The target was an RNase A-like domain-containing protein from Pandoraea pulmonicola. Its binding site spread across several β-strands, the loops beside them and parts of nearby helices.

Target sequence: MSEEDLANRLATSNVSSASTFADRATAETAVSAAVNSNKPAIQSYLSGKSSGYLAIEYTSPTPVGTSLNRGATSATSVNNVRVVITKDPTMSTSYRIVTGYPYQ

The starting design was a minibinder of 88 residues: QSLHGFKGGISYVYEDKNDNPVAVARPIREKGDYQVFYISIEDENGEIKDIIAEFPLSIAENDGLIADEILKLLPKSKQKDIRTSLHQ

Predicted structure:
Amino acid sequence: MSEEDLANRLATSNVSSASTFADRATAETAVSAAVNSNKPAIQSYLSGKSSGYLAIEYTSPTPVGTSLNRGATSATSVNNVRVVITKDPTMSTSYRIVTGYPYQ
Amino acid sequence: QSLHGFKGGISYVYEDKNDNPVAVARPIREKGDYQVFYISIEDENGEIKDIIAEFPLSIAENDGLIADEILKLLPKSKQKDIRTSLHQ
């Protein structure tokens, strides 16, 4: 999505923010780095009693995409990645990634 | 390689007042005049349920309308103060 696309999506809806990774390869690298940087938190989540999601975060040394928050005048190049995880006993890892996205 | 199930693509993320995710919805295919979504969503017990849901394209093509329709799938007690964001 371009900055214009992000702005149009916010202008025609009540969503609080919109974001996009720069490309698929950047998304995969950022999501992988988020997992690798949060392995203790993931293991604690998997061994605990939580039945909900785990959200993990990673700050890349380089921009990963673009984010536009409601009320902002222009989109921002961002380095932060959030990844939403759920327990999944069908996966060899015992979890799956539900989504990943850049954020401010 | 599958990044632990990471699919990419468009997603709608729903967060409660404490910034905890409570639902994630992704469009997966069109079926006639309907958009099919894969939705992971918290039930009344806080457990994640996976659902396939269909919505008319007239609703699904409008981010505000589809966000509201998916919000209705949360337990009524969990529908207050939910923030929706859109990502690709």
């Amino acid at each position: 999505m371009s900055e214009e696309d992000l702005a149009n999506r916010l202008a025609t809806s009540n969503v609080s923010s919109a974001s996009t990774f720069a490309d698929r390869a950047t998304a995969e690298t950022a999501v992988s780095a988020a997992v690798n940087s949060n392995k203790p938190a993931i293991q604690s989540y998997l061994s605990g009693k939580s039945s909900g999601y785990l959200a993990i975060e990673y700050t890349s040394p380089t921009p990963v995409g673009t984010s536009l928050n409601r009320g902002a005048t222009s989109a921002t190049s961002v380095n932060n990645v959030r990844v939403v995880i759920t327990k999944d006993p069908t996966m060899s890892t015992s979890y799956r990634i539900v989504t990943g996205y850049p954020y401010q | 390689q599958s990044l632990h199930g990471f699919k990419g693509g468009i997603s709608y993320v729903y967060e409660d007042k404490n910034d905890n995710p409570v639902a994630v919805a992704r469009p997966i295919r069109e079926k006639g005049d309907y958009q099919v979504f894969y939705i992971s969503i918290e039930d009344e017990n806080g457990e994640i349920k996976d659902i396939i849901a269909e919505f008319p394209l007239s609703i699904a093509e409008n981010d505000g309308l589809i966000a509201d329709e998916i919000l209705k799938l949360l337990p009524k007690s969990k529908q207050k103060d939910i923030r929706t964001s859109l990502h690709q």

All structures and outcomes described here were computed from models of the complex and its interface, and none was measured. Each variant carried one swap in the binder and was compared with the parent sequence, the best design up to that point.

## Variant 1: G9F

G9F replaced a binder loop glycine that had no consistent contact with the target. Predicted affinity fell. Phe9 found no lasting partner either, and although a few contacts appeared elsewhere, the loop lost its hold in several places. Binder Leu3 left target Glu28, while binder His4 lost its backbone hydrogen bond to target Ile97 and binder Phe6 its packing on that residue. Glycine can adopt backbone angles that other residues resist, so the swap may have disturbed the shape of the loop.

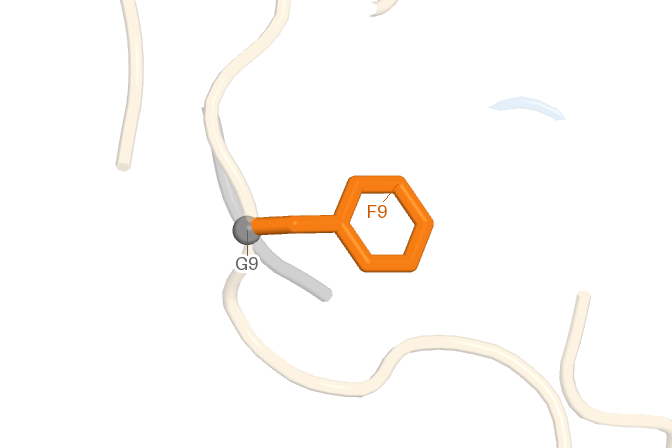
The G9F site has no target residue near enough to draw; in the close-ups, the old side chain is gray, the new one orange and target residues blue. Dashes in these pictures mark polar contacts in a single prediction; the text counts only contacts that most of the models share.

## Variant 2: Q88N

Q88N shortened the binder's last residue, which rested on target Met1 and formed backbone hydrogen bonds with target Ser19 and Phe21. Predicted binding was essentially unchanged. Asn88 kept these contacts and added a hydrogen bond from its backbone to target Thr20. Because the bonds used the binder's main chain, side-chain length probably mattered little.

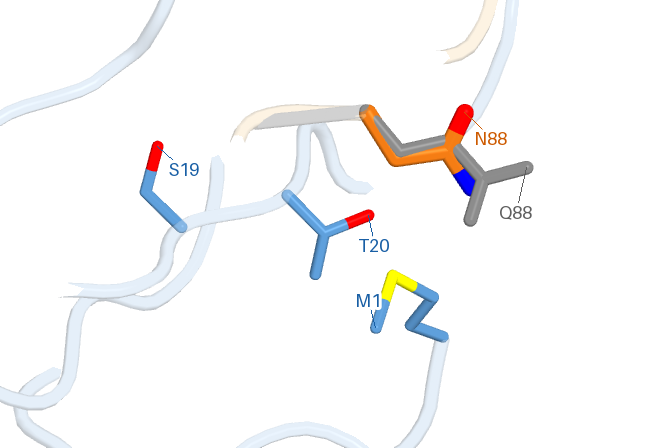
Q88N is shown with target Met1, Ser19 and Thr20.

## Variant 3: K7R

K7R exchanged one positive residue for another in the binder's N-terminal loop, where the backbone of Lys7 hydrogen-bonded to target Arg24. Predicted affinity held about level. Arg7 made the same bond, and its guanidinium group apparently found nothing further to engage.

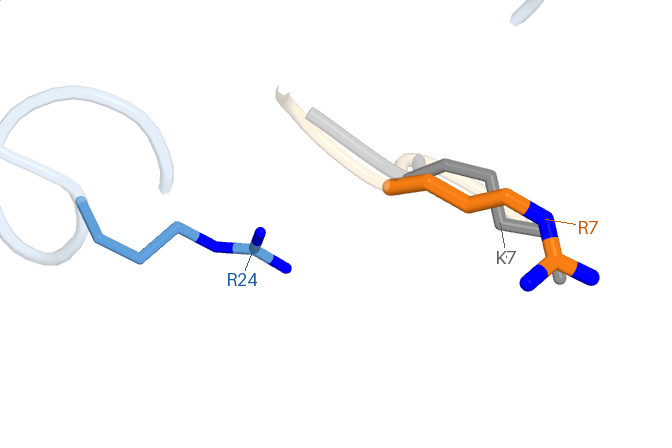
K7R is shown beside target Arg24.

## Variant 4: H4N

H4N put a small amide in the same loop. Binder His4 had packed against target Val35, Tyr95 and Ile97, hydrogen-bonded to Tyr95 and paired its backbone with that of Ile97. The variant was a better predicted binder and became the parent sequence.

Asn4 gave up Val35 but retained the packing on Tyr95 and Ile97 and the backbone pairing. It also touched target Thr93 and hydrogen-bonded to both Thr93 and the backbone of Tyr95. An amide can donate and accept hydrogen bonds at once, which probably suited these polar groups better than the imidazole ring did. Farther away, binder Gly46 and Ile48 gained backbone bonds with target Gly52 and Ser51, respectively.

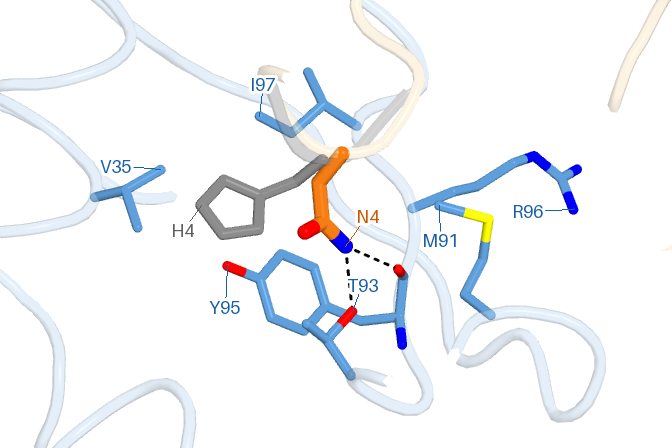
H4N is shown among target Val35, Met91, Thr93, Tyr95, Arg96 and Ile97.

## Variant 5: Q88A

Q88A cut the binder's terminal side chain to a methyl group. In the parent sequence, Gln88 lay against target Met1 and bonded through its backbone to target Ser19, Thr20 and Phe21. The swap left predicted binding much as it was. Ala88 preserved all of these contacts, which, together with Q88N, suggested that this position worked mainly through its backbone.

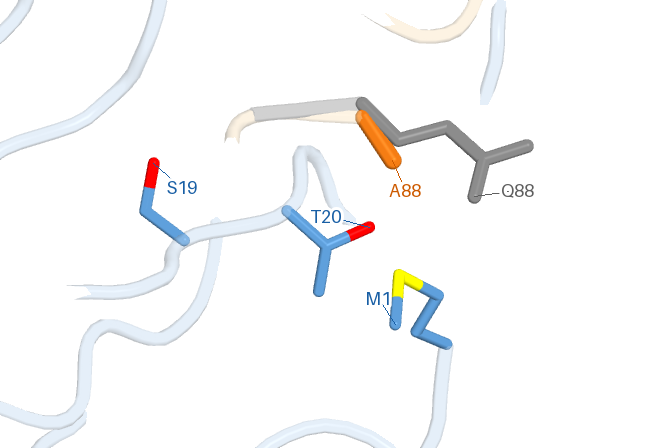
Q88A is shown with target Met1, Ser19 and Thr20.

## Variant 6: L3A

L3A trimmed a binder loop leucine that lay against Glu28 and Ser32 on a target helix. Predicted binding was reduced. Ala3 no longer reached Glu28 and only grazed target Ser32 and Ile97. Even polar residues offer carbon atoms to pack against, and alanine was probably too short to cover them.

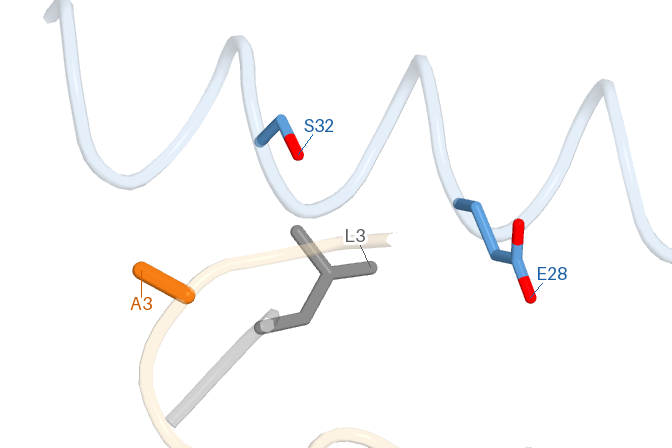
L3A is shown against target Glu28 and Ser32.

## Variant 7: E47Q

E47Q removed the charge from a binder strand residue that touched target Ser51. There was no clear change in predicted affinity. Gln47 still touched Ser51, although some contacts elsewhere lapsed, including the backbone bond between binder Ile48 and that serine. Glu47 had formed no salt bridge with the target, which may explain why its charge was dispensable.

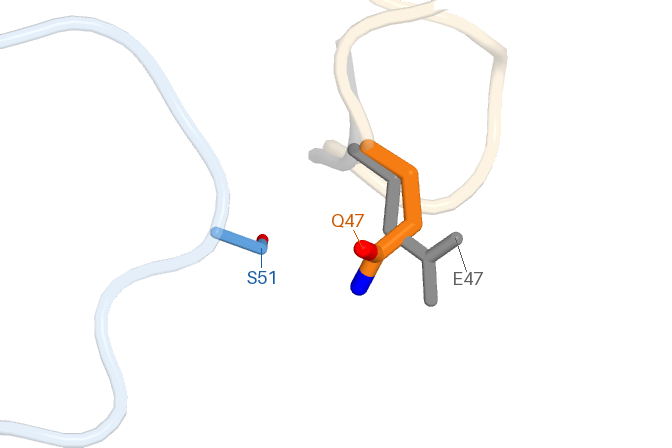
E47Q is shown next to target Ser51.

## Variant 8: E15I

E15I placed a branched hydrophobic residue in the binder's first strand, where Glu15 formed a salt bridge with target Arg82 and a hydrogen bond with target Tyr101. The variant was expected to bind about as well as the parent sequence. Ile15 lost both interactions and only brushed Tyr101. One possible reason was that these polar bonds had gained little over the bonds the same groups could make with water.

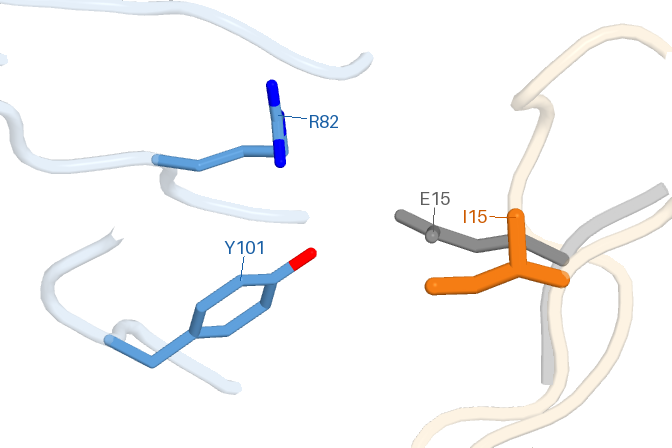
E15I is shown with target Arg82 and Tyr101.

## Variant 9: N45W

N45W introduced a large aromatic side chain into a binder loop, replacing an asparagine that had only marginal contact with target Ser51. Predicted affinity increased, and the swap was carried forward. Trp45 was similarly peripheral, and the only contact gained lay elsewhere, where binder Ser40 packed on target Tyr53. An indirect effect on the adjoining strands was possible, but the contacts did not clearly explain the result.

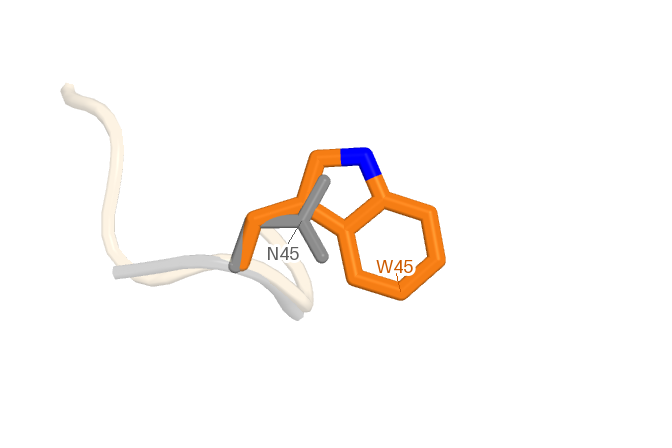
The N45W site is shown with no target residue close enough to appear.

## Variant 10: I48L

I48L moved the branch point of a binder strand side chain that packed on target Gly52 and Tyr53. This variant was a poorer predicted binder. Leu48 kept that packing and made a backbone bond with target Ser51, but the surrounding contacts shifted. Binder Val24 gained contact with Tyr53, while hydrogen bonds were lost from binder Ser40, Gly46 and Arg83 to target Arg96, Ser51 and Ser16, respectively. Isoleucine branches at its β-carbon and favors strands, so it may have held this region in a better fit.

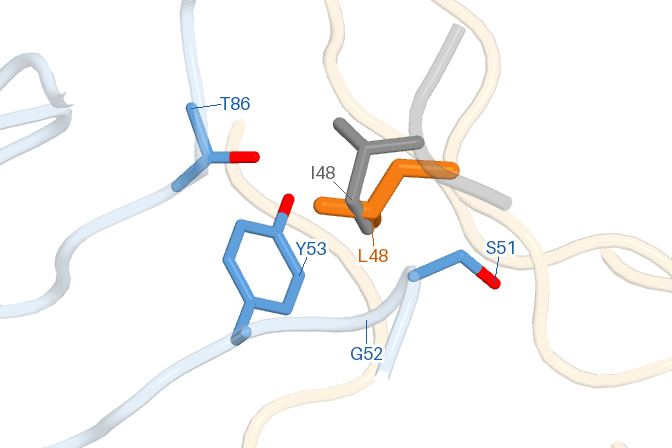
I48L is shown with target Ser51, Gly52, Tyr53 and Thr86.

## Variant 11: G8Y

G8Y added a phenolic side chain to the binder's N-terminal loop, at a glycine that scarcely reached target Arg24. Predicted binding was improved, making this variant the new parent sequence.

Tyr8 packed against target Asp23, Arg24 and Ala27, at the start of a helix, and binder Phe6 gained contact with target Glu28. Some hydrogen bonds disappeared, among them the one from the backbone of binder Lys7 to Arg24. The broad ring probably more than compensated by covering surface that glycine had left open, and aromatic rings often lie favorably against arginine.

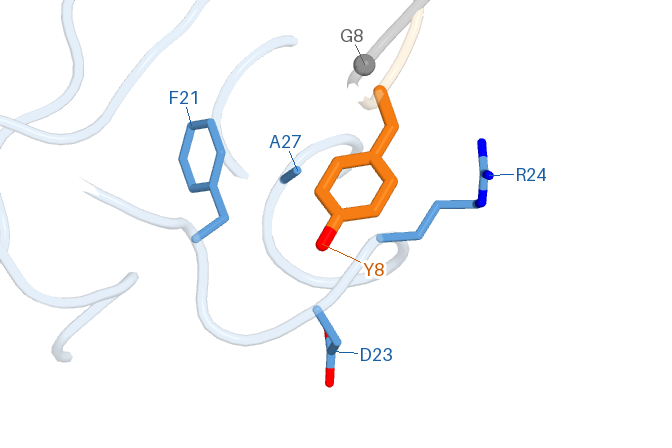
G8Y is shown with target Phe21, Asp23, Arg24 and Ala27.

## Variant 12: P21V

P21V replaced a binder loop proline that sat against target Tyr53, Ala55 and Val84. Predicted affinity stayed roughly the same. Val21 retained Tyr53 and Val84 but not Ala55, and hydrogen bonds from binder Glu15 to target Tyr101 and binder Ser40 to target Arg96 were lost. A compact nonpolar side chain seemed sufficient for this patch, even without proline's rigidity.

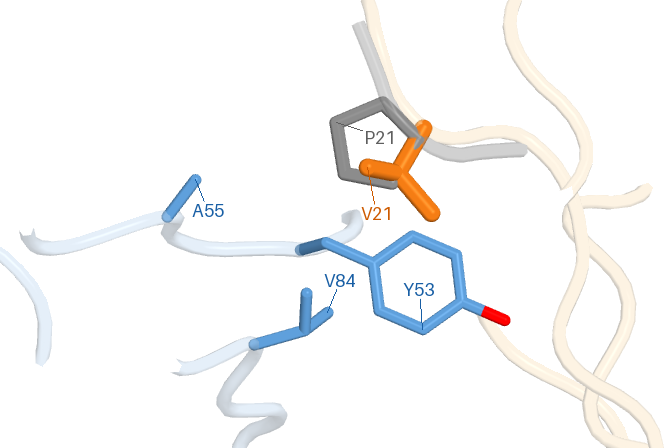
P21V is shown against target Tyr53, Ala55 and Val84.

## Variant 13: Y8L

Y8L substituted an aliphatic side chain for the binder tyrosine lying across target Asp23, Arg24 and Ala27. Predicted affinity decreased. Leu8 reached only Arg24, and among other shifts, binder Phe6 traded target Glu28 for Gly100. Since both glycine and leucine fared worse than tyrosine, this partly charged surface probably rewarded the reach and flat shape of the ring more than hydrophobicity alone.

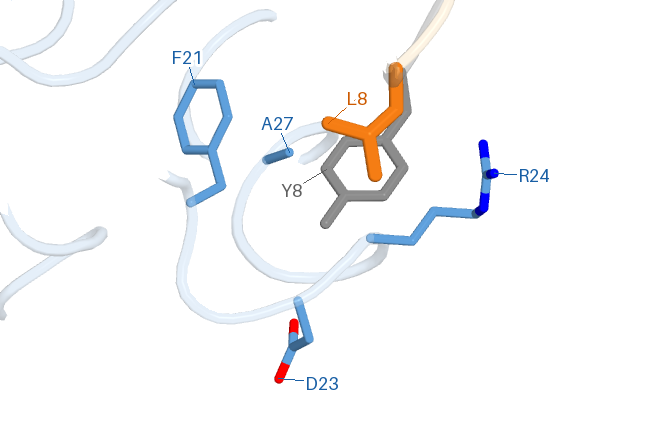
Y8L is shown with target Phe21, Asp23, Arg24 and Ala27.

## Variant 14: Y38P

Y38P put proline into the binder's third strand, in place of a tyrosine that only skimmed target Arg96. Predicted binding was sharply reduced. The variant could not be placed on the target with confidence, so no new contacts could be assigned. Proline lacks a backbone NH and fits poorly within a β-strand, so it probably disrupted the binder's own sheet, which carried the nearby interface residue Ser40.

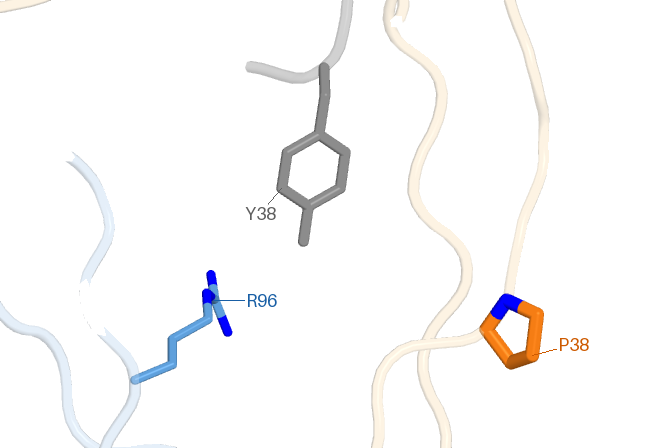
Y38P is laid onto the pose of the parent sequence, beside target Arg96.

## Variant 15: N62Y

N62Y enlarged a binder loop residue that lay at the fringe of target Thr12. The variant was neither a stronger nor a weaker predicted binder to any clear degree. Tyr62 made no persistent target contact. Elsewhere, binder Ser40 lost its hydrogen bond to target Arg96 and gained one to target Tyr53, and binder Gln88 regained its backbone bond with target Phe21. The ring apparently had no target surface to settle on.

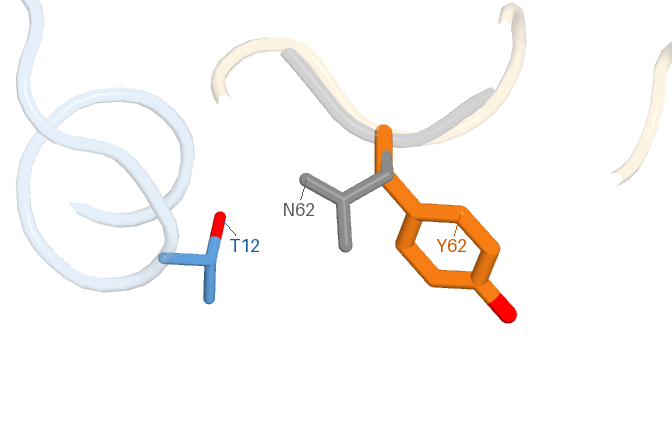
N62Y is shown near target Thr12.

## Variant 16: E47L

E47L placed a nonpolar side chain at the binder glutamate that rested on target Ser51. Predicted binding was effectively unchanged, and Leu47 made the same contact. Acidic, neutral polar and hydrophobic residues had all performed alike here, suggesting that this contact depended little on side-chain chemistry.

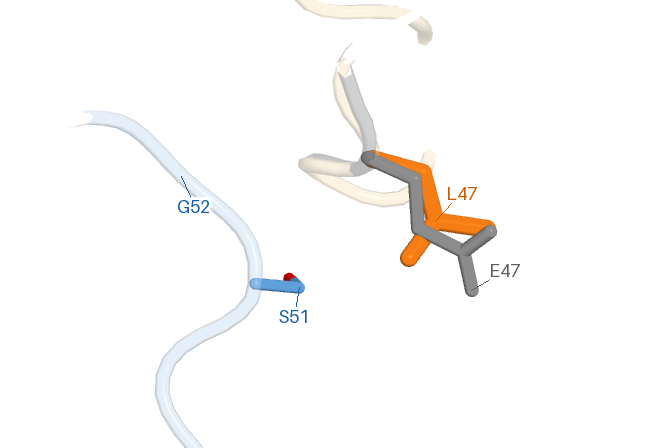
E47L is shown with target Ser51 and Gly52.

## The final design

The best design combined H4N, G8Y and N45W. It was expected to be a much stronger binder than the starting design, and its interface was modelled with confidence.

Final sequence: QSLNGFKYGISYVYEDKNDNPVAVARPIREKGDYQVFYISIEDEWGEIKDIIAEFPLSIAENDGLIADEILKLLPKSKQKDIRTSLHQ

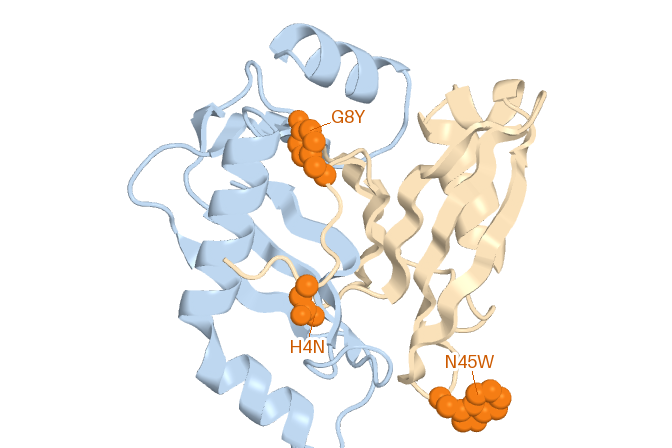
The whole final complex is shown with the target in pale blue, the binder in pale orange and the side chains that differ from the start as orange spheres.

## What the predictions favored on this target

The clearest preferences lay in the binder's N-terminal loop. The predictions favored leucine over alanine at position 3, against target Glu28, and a small hydrogen-bonding amide at position 4, beside target Thr93, Tyr95 and Ile97. At position 8 they favored a broad aromatic ring across target Asp23, Arg24 and Ala27. Outside this loop, they preferred β-branched isoleucine at binder position 48, against target Gly52 and Tyr53, and tryptophan at position 45, for reasons that remained unclear.

Other parts of the modelled interface were never varied, so their requirements were untested. These included binder Phe6, packed between a target helix and strand, and the salt bridges from binder Asp50 and Asp63 to target Arg96 and Arg9. Binder Thr84 and Leu86 also paired their backbones with the target strand from Ser16 to Ser19.

Binder positions 7, 15, 21, 47, 62 and 88 tolerated the swaps tried, without predicted gain. The changes to avoid, according to the predictions, were shrinking Leu3 or Tyr8, exchanging Ile48 for leucine, adding bulk at Gly9 and, above all, placing proline in the strand at position 38.